A binder for this site has to cover a largely helical surface where aliphatic and aromatic side chains lie among amides and charged groups, with proline-bearing loops alongside. Burying the nonpolar parts can pay, but polar groups stripped of water need new partners. The target is a DNA binding domain-containing protein from Mycoplasmopsis arginini, possibly a single domain of it, and the binder is a helical miniprotein of 63 residues.

Target sequence: MEGGVKLKIDNVIIEASLTEFKVDLETEKPAHWLKTLVAFANSNGGSMYFGVNNNAELIGLKNAQDIAEKITDFIDKRITPSLPYELIPYSKDKLDCIEIKVSKGNATPYYYFHEKTREVYVRKGSSTVLATNQEIVNLVLRGANLTYDRVVTNIKQTEKSFTVFEATWYDRTHTKFTKEDYISLGLSNDKDF

Starting binder: MDEKIEFAARIAKRLGRGLTPKERQFLIAVALVYAERFGIEEAEREIDENKEEILRKIREKFQ

This is the structural model for those sequences.
């Protein structure tokens, strides 16, 4: 049995708020590592490494390809909206590891969804914590920039078919949606179709 | 989609009286994000509980 020198992963981001190490993939209770991916997307991005311990020492994964498939499946099922991530294989001296590299997201807030609960997490230092009410407001405003572009597009399409929108409004509110309402809400005075 | 757009227009009409047209349009976007993430009923409660902060931040964005 050979012991002694332990191999360390290369090119790891030193900043703890951007980094998380896992020896193996937890599949029975996957919430903690999923919540950290959510936190990275809501915060400044970051990377989670599988097959690596908390001293940045390589342990390796038994079946890295199988682990990668499970990671993708859990993310698709538990994180909404679509997480901005990349799976990057890493191998050194026959020890296979996986990096999940998460970009800072623009479609915020991202949340962990499981059993009818939805939770928004953020990264603070090396910790993954539930977002405060104020932090959620900030994340919504960040996400609204993308939605703002979609709203402009939808408004222009709605202007071409006002009859359906106006009928829906009347059916639900029992009030008329007027020309003054279009103007006051910034939905356009455009006279072209 | 029409249901969420109608919701967002209602929010902007109710809460956006002191806002410019561009600010109201952004408030519509904010309301849509809330509706998509929380569902319409919960979104209205979340917006109302945070309306002063939301409106303040919108005004700051368009200064």
């Amino acid at each position: 049995m050979e012991g002694g020198v332990k191999l360390k992963i290369d090119n790891v981001i030193i900043e703890a708020s951007l980094t998380e190490f896992k020896v193996d993939l937890e599949t029975e209770k996957p919430a903690h590592w999923l919540k950290t991916l959510v936190a990275f997307a809501n915060s400044n991005g970051g990377s989670m490494y599988f097959g690596v311990n908390n001293n940045a020492e390589l342990i390796g994964l038994k079946n890295a390809q199988d682990i990668a498939e499970k990671i993708t499946d859990f993310i698709d099922k538990r994180i909404t909206p679509s997480l901005p991530y990349e799976l990057i294989p890493y191998s050194k001296d026959k020890l296979d590891c996986i990096e999940i590299k998460v970009s800072k997201g623009n479609a915020t807030p991202y949340y962990y969804f499981h059993e009818k609960t939805r939770e928004v997490y953020v990264r603070k230092g090396s910790s993954t914590v539930l977002a405060t009410n104020q932090e959620i407001v900030n994340l919504v405003l960040r996400g609204a920039n993308l939605t703002y572009d979609r709203v402009v597009t939808n408004i222009k399409q709605t202007e071409k078919s006002f009859t359906v929108f106006e009928a829906t409004w009347y059916d639900r509110t029992h009030t008329k949606f007027t020309k003054e309402d279009y103007i006051s809400l910034g939905l356009s005075n455009d006279k072209d179709f | 989609m029409d249901e969420k757009i109608e919701f967002a227009a209602r929010i902007a009409k109710r809460l956006g009286r002191g806002l410019t047209p561009k600010e109201r349009q952004f408030l519509i976007a904010v309301a849509l994000v809330y509706a998509e993430r929380f569902g319409i009923e919960e979104a209205e409660r979340e917006i109302d509980e945070n309306k002063e902060e939301i409106l303040r931040k919108i005004r700051e964005k368009f200064q």

All structures are predicted, and every change in binding is judged from a model's assessment of the interface rather than by experiment. Below, residues numbered up to 63 belong to the binder, and all higher numbers to the target.

At the start, binder helix 2 runs along target V140, L141, A144, T147 and Y148, and its R37 reaches the loop around P109. Helix 1 lies against target W169 and R172, while helix 3 meets Q134, V137, N138 and N145. Each variant is made from, and compared with, the best design so far, called the working design.

## Variant 1: F26L+Y34I

With F26L+Y34I in helix 2, predicted binding is greatly reduced. In the starting design, F26 rests on target A144, N145 and Y148, and Y34 covers V140. The variant cannot be placed on the target with confidence, so its contacts are unknown. Both swaps replace a broad ring with a smaller branched side chain, which may leave too little surface to seat the helix, although their effects cannot be separated. The starting design is kept.

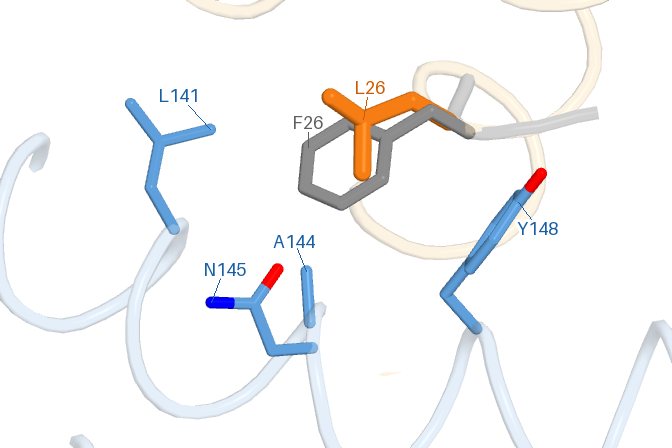
F26L beside target L141, A144, N145 and Y148, with the old side chain in gray, the new one in orange and target residues in blue. In every panel, a dashed line is a polar contact in that particular model; only those that persist from model to model count as bonds in the text.

## Variant 2: E6D

The helix 1 swap E6D ranks better. E6 lies against target W169 and R172, whereas aspartate, with the same charge but one methylene fewer, makes no steady contact here. The binder shifts, bringing F62 onto target Y148 and taking V33 off T147. The benefit may come from this repositioning, but the local contacts do not explain it. E6D enters the working design.

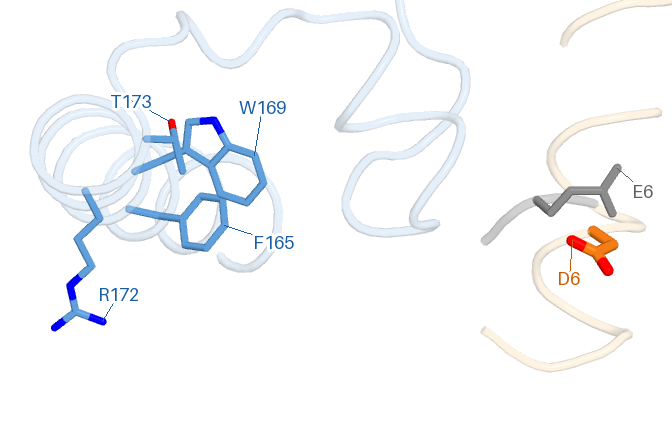
E6D with target F165, W169, R172 and T173.

## Variant 3: R37Y

R37Y, in helix 2, leaves predicted binding essentially unchanged. R37 lies against target P81, P109 and Y111 and donates hydrogen bonds to the backbone of A107 and P109, while its own backbone bonds to R118. Tyrosine keeps P109, Y111 and the R118 bond, gives up the rest, and reaches V120. Elsewhere, binder K13 forms a salt bridge with target D181. The new contacts plausibly offset the lost ones. The working design retains R37.

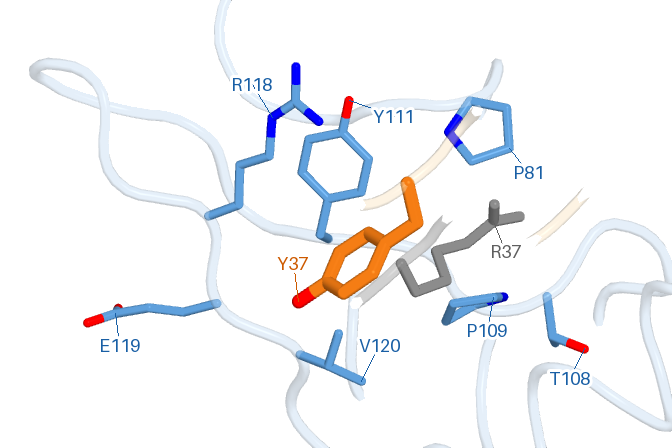
R37Y among target P81, P109, Y111, R118 and V120.

## Variant 4: R37F

Phenylalanine at the same position, R37F, ranks about level with the working design. Like tyrosine, it trades P81 and the hydrogen bonds to the loop for V120, keeping P109, Y111 and the backbone bond to R118. The binder also moves, and F38, E53 and F62 lose their hold on target I136, V137 and Y148, respectively. The similar outcomes for the two rings suggest that the tyrosine hydroxyl adds little. The swap is not adopted.

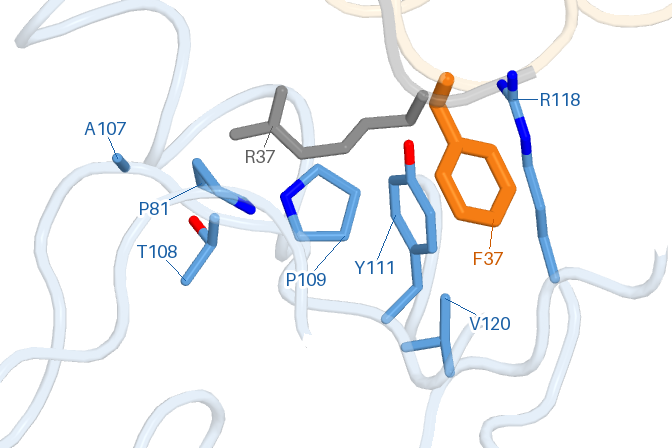
R37F with target P81, A107, P109, Y111, R118 and V120.

## Variant 5: R37H

With R37H, predicted affinity falls. Histidine still touches target P109 and Y111 and keeps the backbone bond to R118, but it has neither arginine's hydrogen bonds to the loop nor the V120 contact of the larger rings. Binder E53 also leaves V137. This pocket appears to accept either a long hydrogen-bond donor or a sizeable aromatic ring, and the smaller imidazole probably fills neither role. R37 stays.

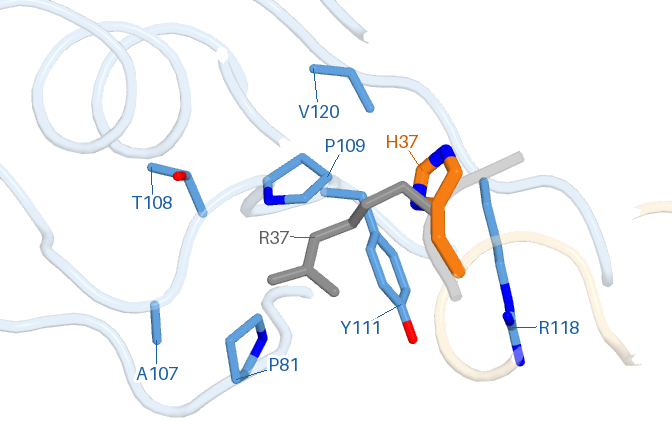
R37H near target P81, A107, P109, Y111, R118 and V120.

## Variant 6: E46R+E53D

The helix 3 pair E46R+E53D is computed to be strongly unfavorable. Beforehand, E46 only grazes target N133, while E53 hydrogen-bonds to Q134 and lies against V137. No reliable binding arrangement emerges for the variant. Aspartate may be too short to do the work of E53, or the charge reversal at 46 may be poorly tolerated; this variant cannot distinguish the two. Both swaps are dropped.

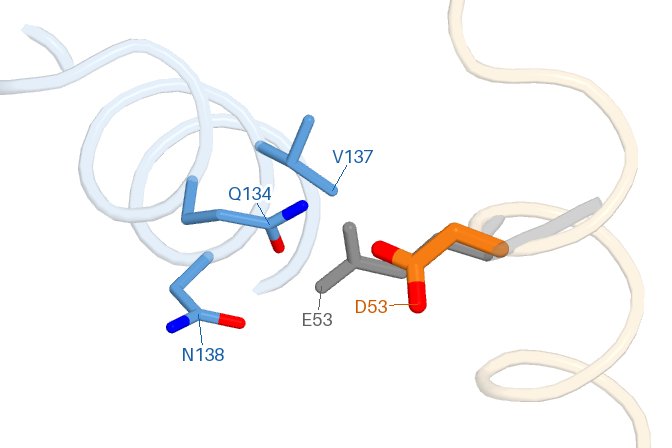
E53D, laid onto the earlier design's pose, with target Q134, V137 and N138.

## Variant 7: E36D

Predicted binding is improved by E36D in helix 2. E36 has a salt bridge to target R150 in the starting design, but in the working design it merely brushes Y111. D36 is just as peripheral, with a faint contact to R118, and the binder settles in a shifted position. No new interaction accounts for the improvement, though a shorter side chain might let the helix sit more comfortably. The working design now carries E6D+E36D.

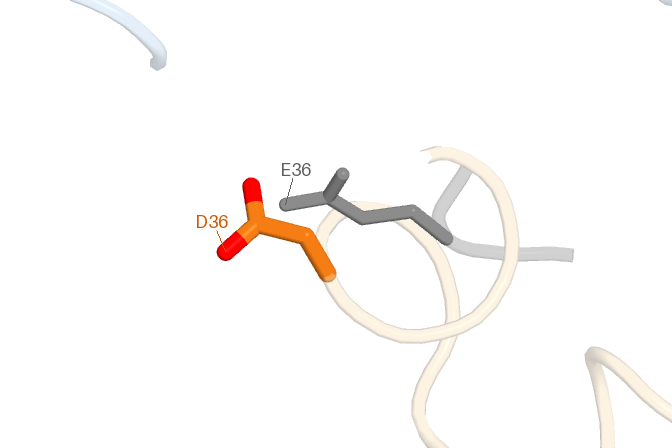
E36D, with no target residue close enough to be drawn.

## Variant 8: D36W

D36W ranks far worse. In place of an aspartate that hardly reaches target R118, it puts a bulky, uncharged indole, and the model no longer settles on a dependable complex. Taken with the preference for aspartate over glutamate, this suggests that a short side chain suits the position, although loss of the charge could also matter. D36 is retained.

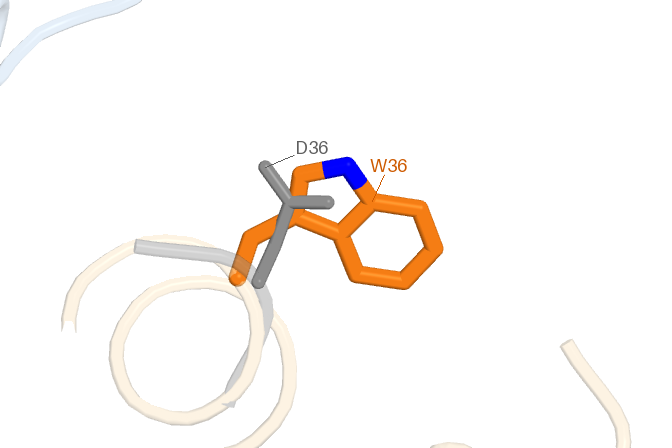
D36W laid onto the earlier design's pose, with no target residue near enough to be drawn.

## Variant 9: A9M

The swap A9M in helix 1 is computed to be unfavorable. A9 has no steady contact at this stage, whereas methionine reaches target F165 and W169; on helix 3, E53 loses V137. Methionine usually sits well against aromatic rings, so the new contacts do not themselves explain the result. The added bulk may disturb how the other helices meet the target. The working design keeps A9.

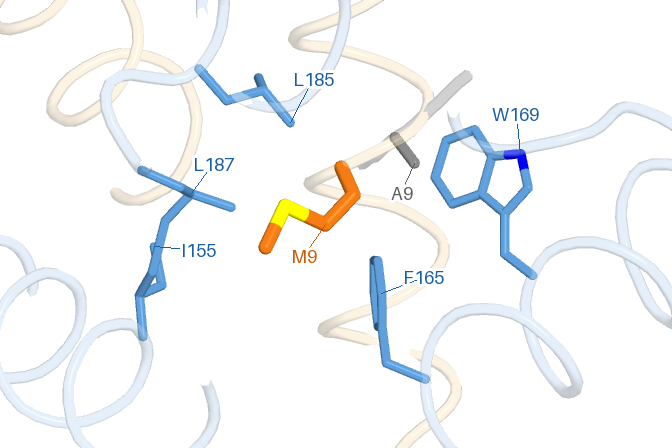
A9M with target I155, F165, W169, L185 and L187.

## Variant 10: Q25M+Y34R

Predicted affinity falls sharply with Q25M+Y34R, both in helix 2. In the working design, Q25 lies on target Y148 and Y34 on V140, but the variant yields no trustworthy placement. Methionine lacks the amide of glutamine, and arginine brings a charge to a position facing a nonpolar valine. Y34 is also replaced in variant 1, which casts suspicion on that position without isolating it. Neither swap is kept.

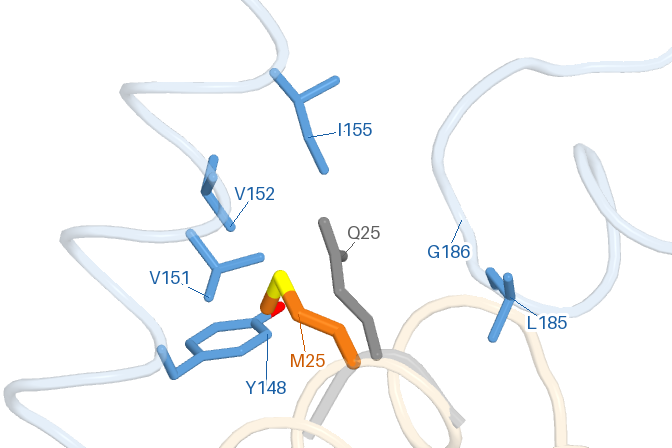
Q25M, laid onto the earlier design's pose, with target Y148, V151, V152, I155, L185 and G186.

## Variant 11: Y34A

The single swap Y34A ranks much worse than the working design. Tyrosine covers target V140, which alanine scarcely reaches. Binder V30 gains a contact with A144, and E53 loses V137. This variant isolates Y34 as important, probably because its ring buries V140, though it may also support the binder's own fold. The result fits the earlier variants carrying isoleucine or arginine here, without clearing their partner swaps. Y34 remains.

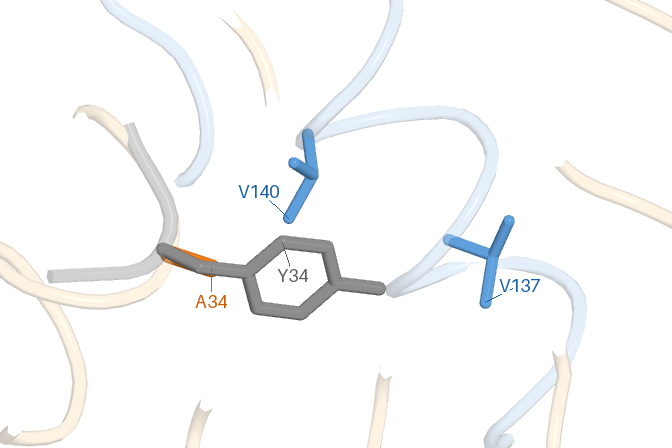
Y34A opposite target V137 and V140.

## Variant 12: D6V+F26Y

Combining D6V in helix 1 with F26Y in helix 2 reduces predicted binding. Where D6 has no steady partner, valine touches target F165, T168, W169 and R172. Y26 keeps the contacts of F26 with A144, N145 and Y148, adds L141, and hydrogen-bonds to N145 and the L141 backbone. Binder D2 also reaches V164 and T168, and E3 forms a salt bridge with R172. These additions leave the outcome unexplained, and neither swap can be singled out. A longer roster of contacts evidently need not rank better, and the pair is set aside.

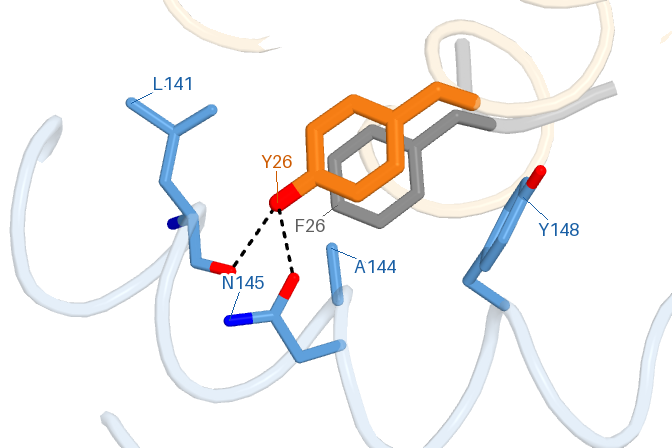
F26Y with target L141, A144, N145 and Y148.

## Variant 13: I28L+E46M

With I28L in helix 2 and E46M in helix 3, predicted affinity rises. I28 has by now no steady target contact, and leucine only just reaches V151. E46 skims target N133, whereas methionine settles against I136. Binder V30 also gains A144. A flexible nonpolar side chain on an isoleucine is a plausible source of the gain, but so is leucine's greater helix propensity, and neither swap is tested alone. Both join E6D and E36D in the working design.

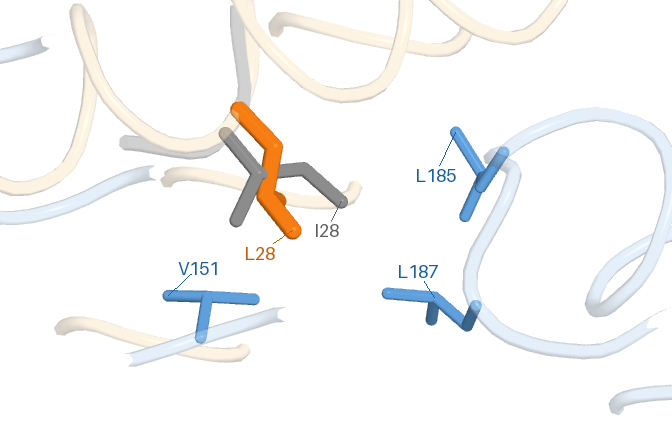
I28L near target V151, L185 and L187.

## Variant 14: K22E

K22E, in helix 2, makes no appreciable difference to predicted binding. Lysine and glutamate each make only glancing contact with target Y148. Tolerance of a charge reversal suggests that this side chain lies mostly in solvent at the rim of the interface. The working design keeps K22.

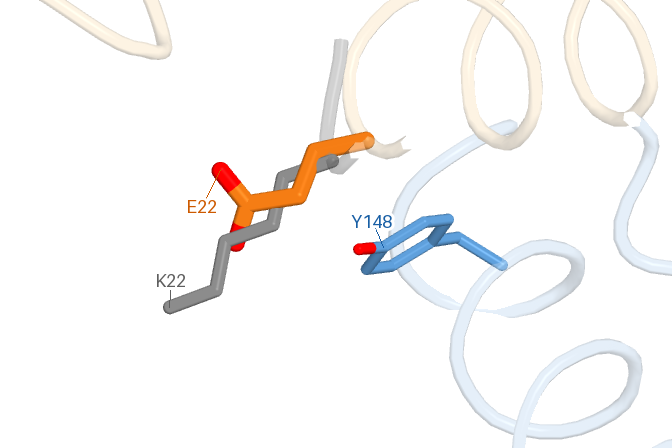
K22E beside target Y148.

## Variant 15: Q25Y

Q25Y ranks about the same as the working design. Q25, in helix 2, now touches target Y148 and G186 and hydrogen-bonds to the G186 backbone. Tyrosine keeps Y148 but exchanges G186 for I155. As the binder shifts, the D36 backbone gains a hydrogen bond to target R118, and V30 leaves A144. The gains and losses appear to cancel, and Q25 is retained.

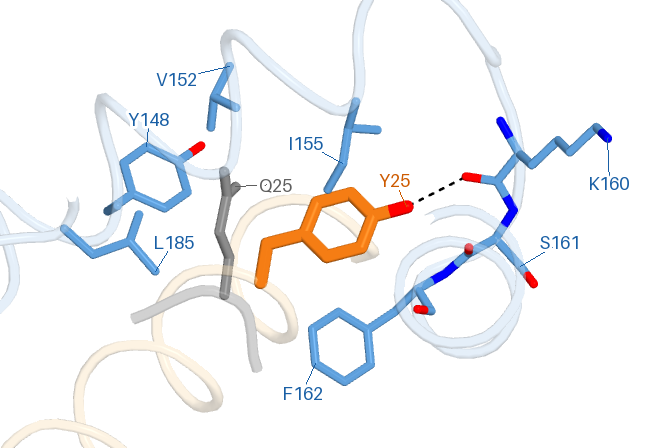
Q25Y with target Y148, V152, I155, F162 and L185.

## The final design

The best design overall is variant 13, which carries E6D+I28L+E36D+E46M. It ranks far better than the starting design, and its interface is predicted with confidence.

Final binder: MDEKIDFAARIAKRLGRGLTPKERQFLLAVALVYADRFGIEEAERMIDENKEEILRKIREKFQ

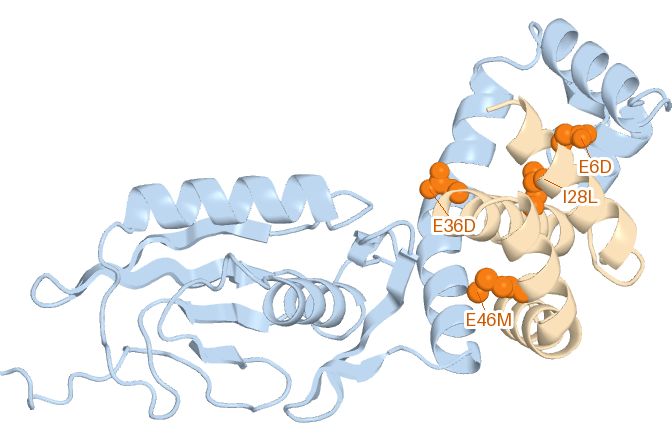
The final complex, with the target in pale blue, the binder in pale orange and the side chains that differ from the start as orange spheres.

## What the target favors

The predictions favor a nonpolar face on helix 2, with F26, A29, V30, L32 and V33 covering the target from V140 to Y148. The clearest requirement is Y34 over V140; the rest of that face is inferred mainly from contacts. Position 37 suits arginine, tyrosine or phenylalanine against target P109 and Y111, with F38 packed alongside. Position 25 accepts glutamine or tyrosine at Y148, and position 22 accepts either charge.

On helix 3, the favored design places M46 on target I136 (a swap tested only with I28L) and N50, E53 and I54 around V137, while K57 and K61 hydrogen-bond to N138 and N145. Helix 1 does well with short side chains: in the final model, D6 rests on target R172 and A9 on W169. Aspartate is also preferred at 36.

The predictions argue against removing the ring at 34, and against histidine at 37, tryptophan at 36 and methionine at 9. F26L+Y34I, E46R+E53D, Q25M+Y34R and D6V+F26Y are disfavored as pairs. Extra contacts alone are a poor guide at this site, where two of the computed gains come from shortening an acidic side chain.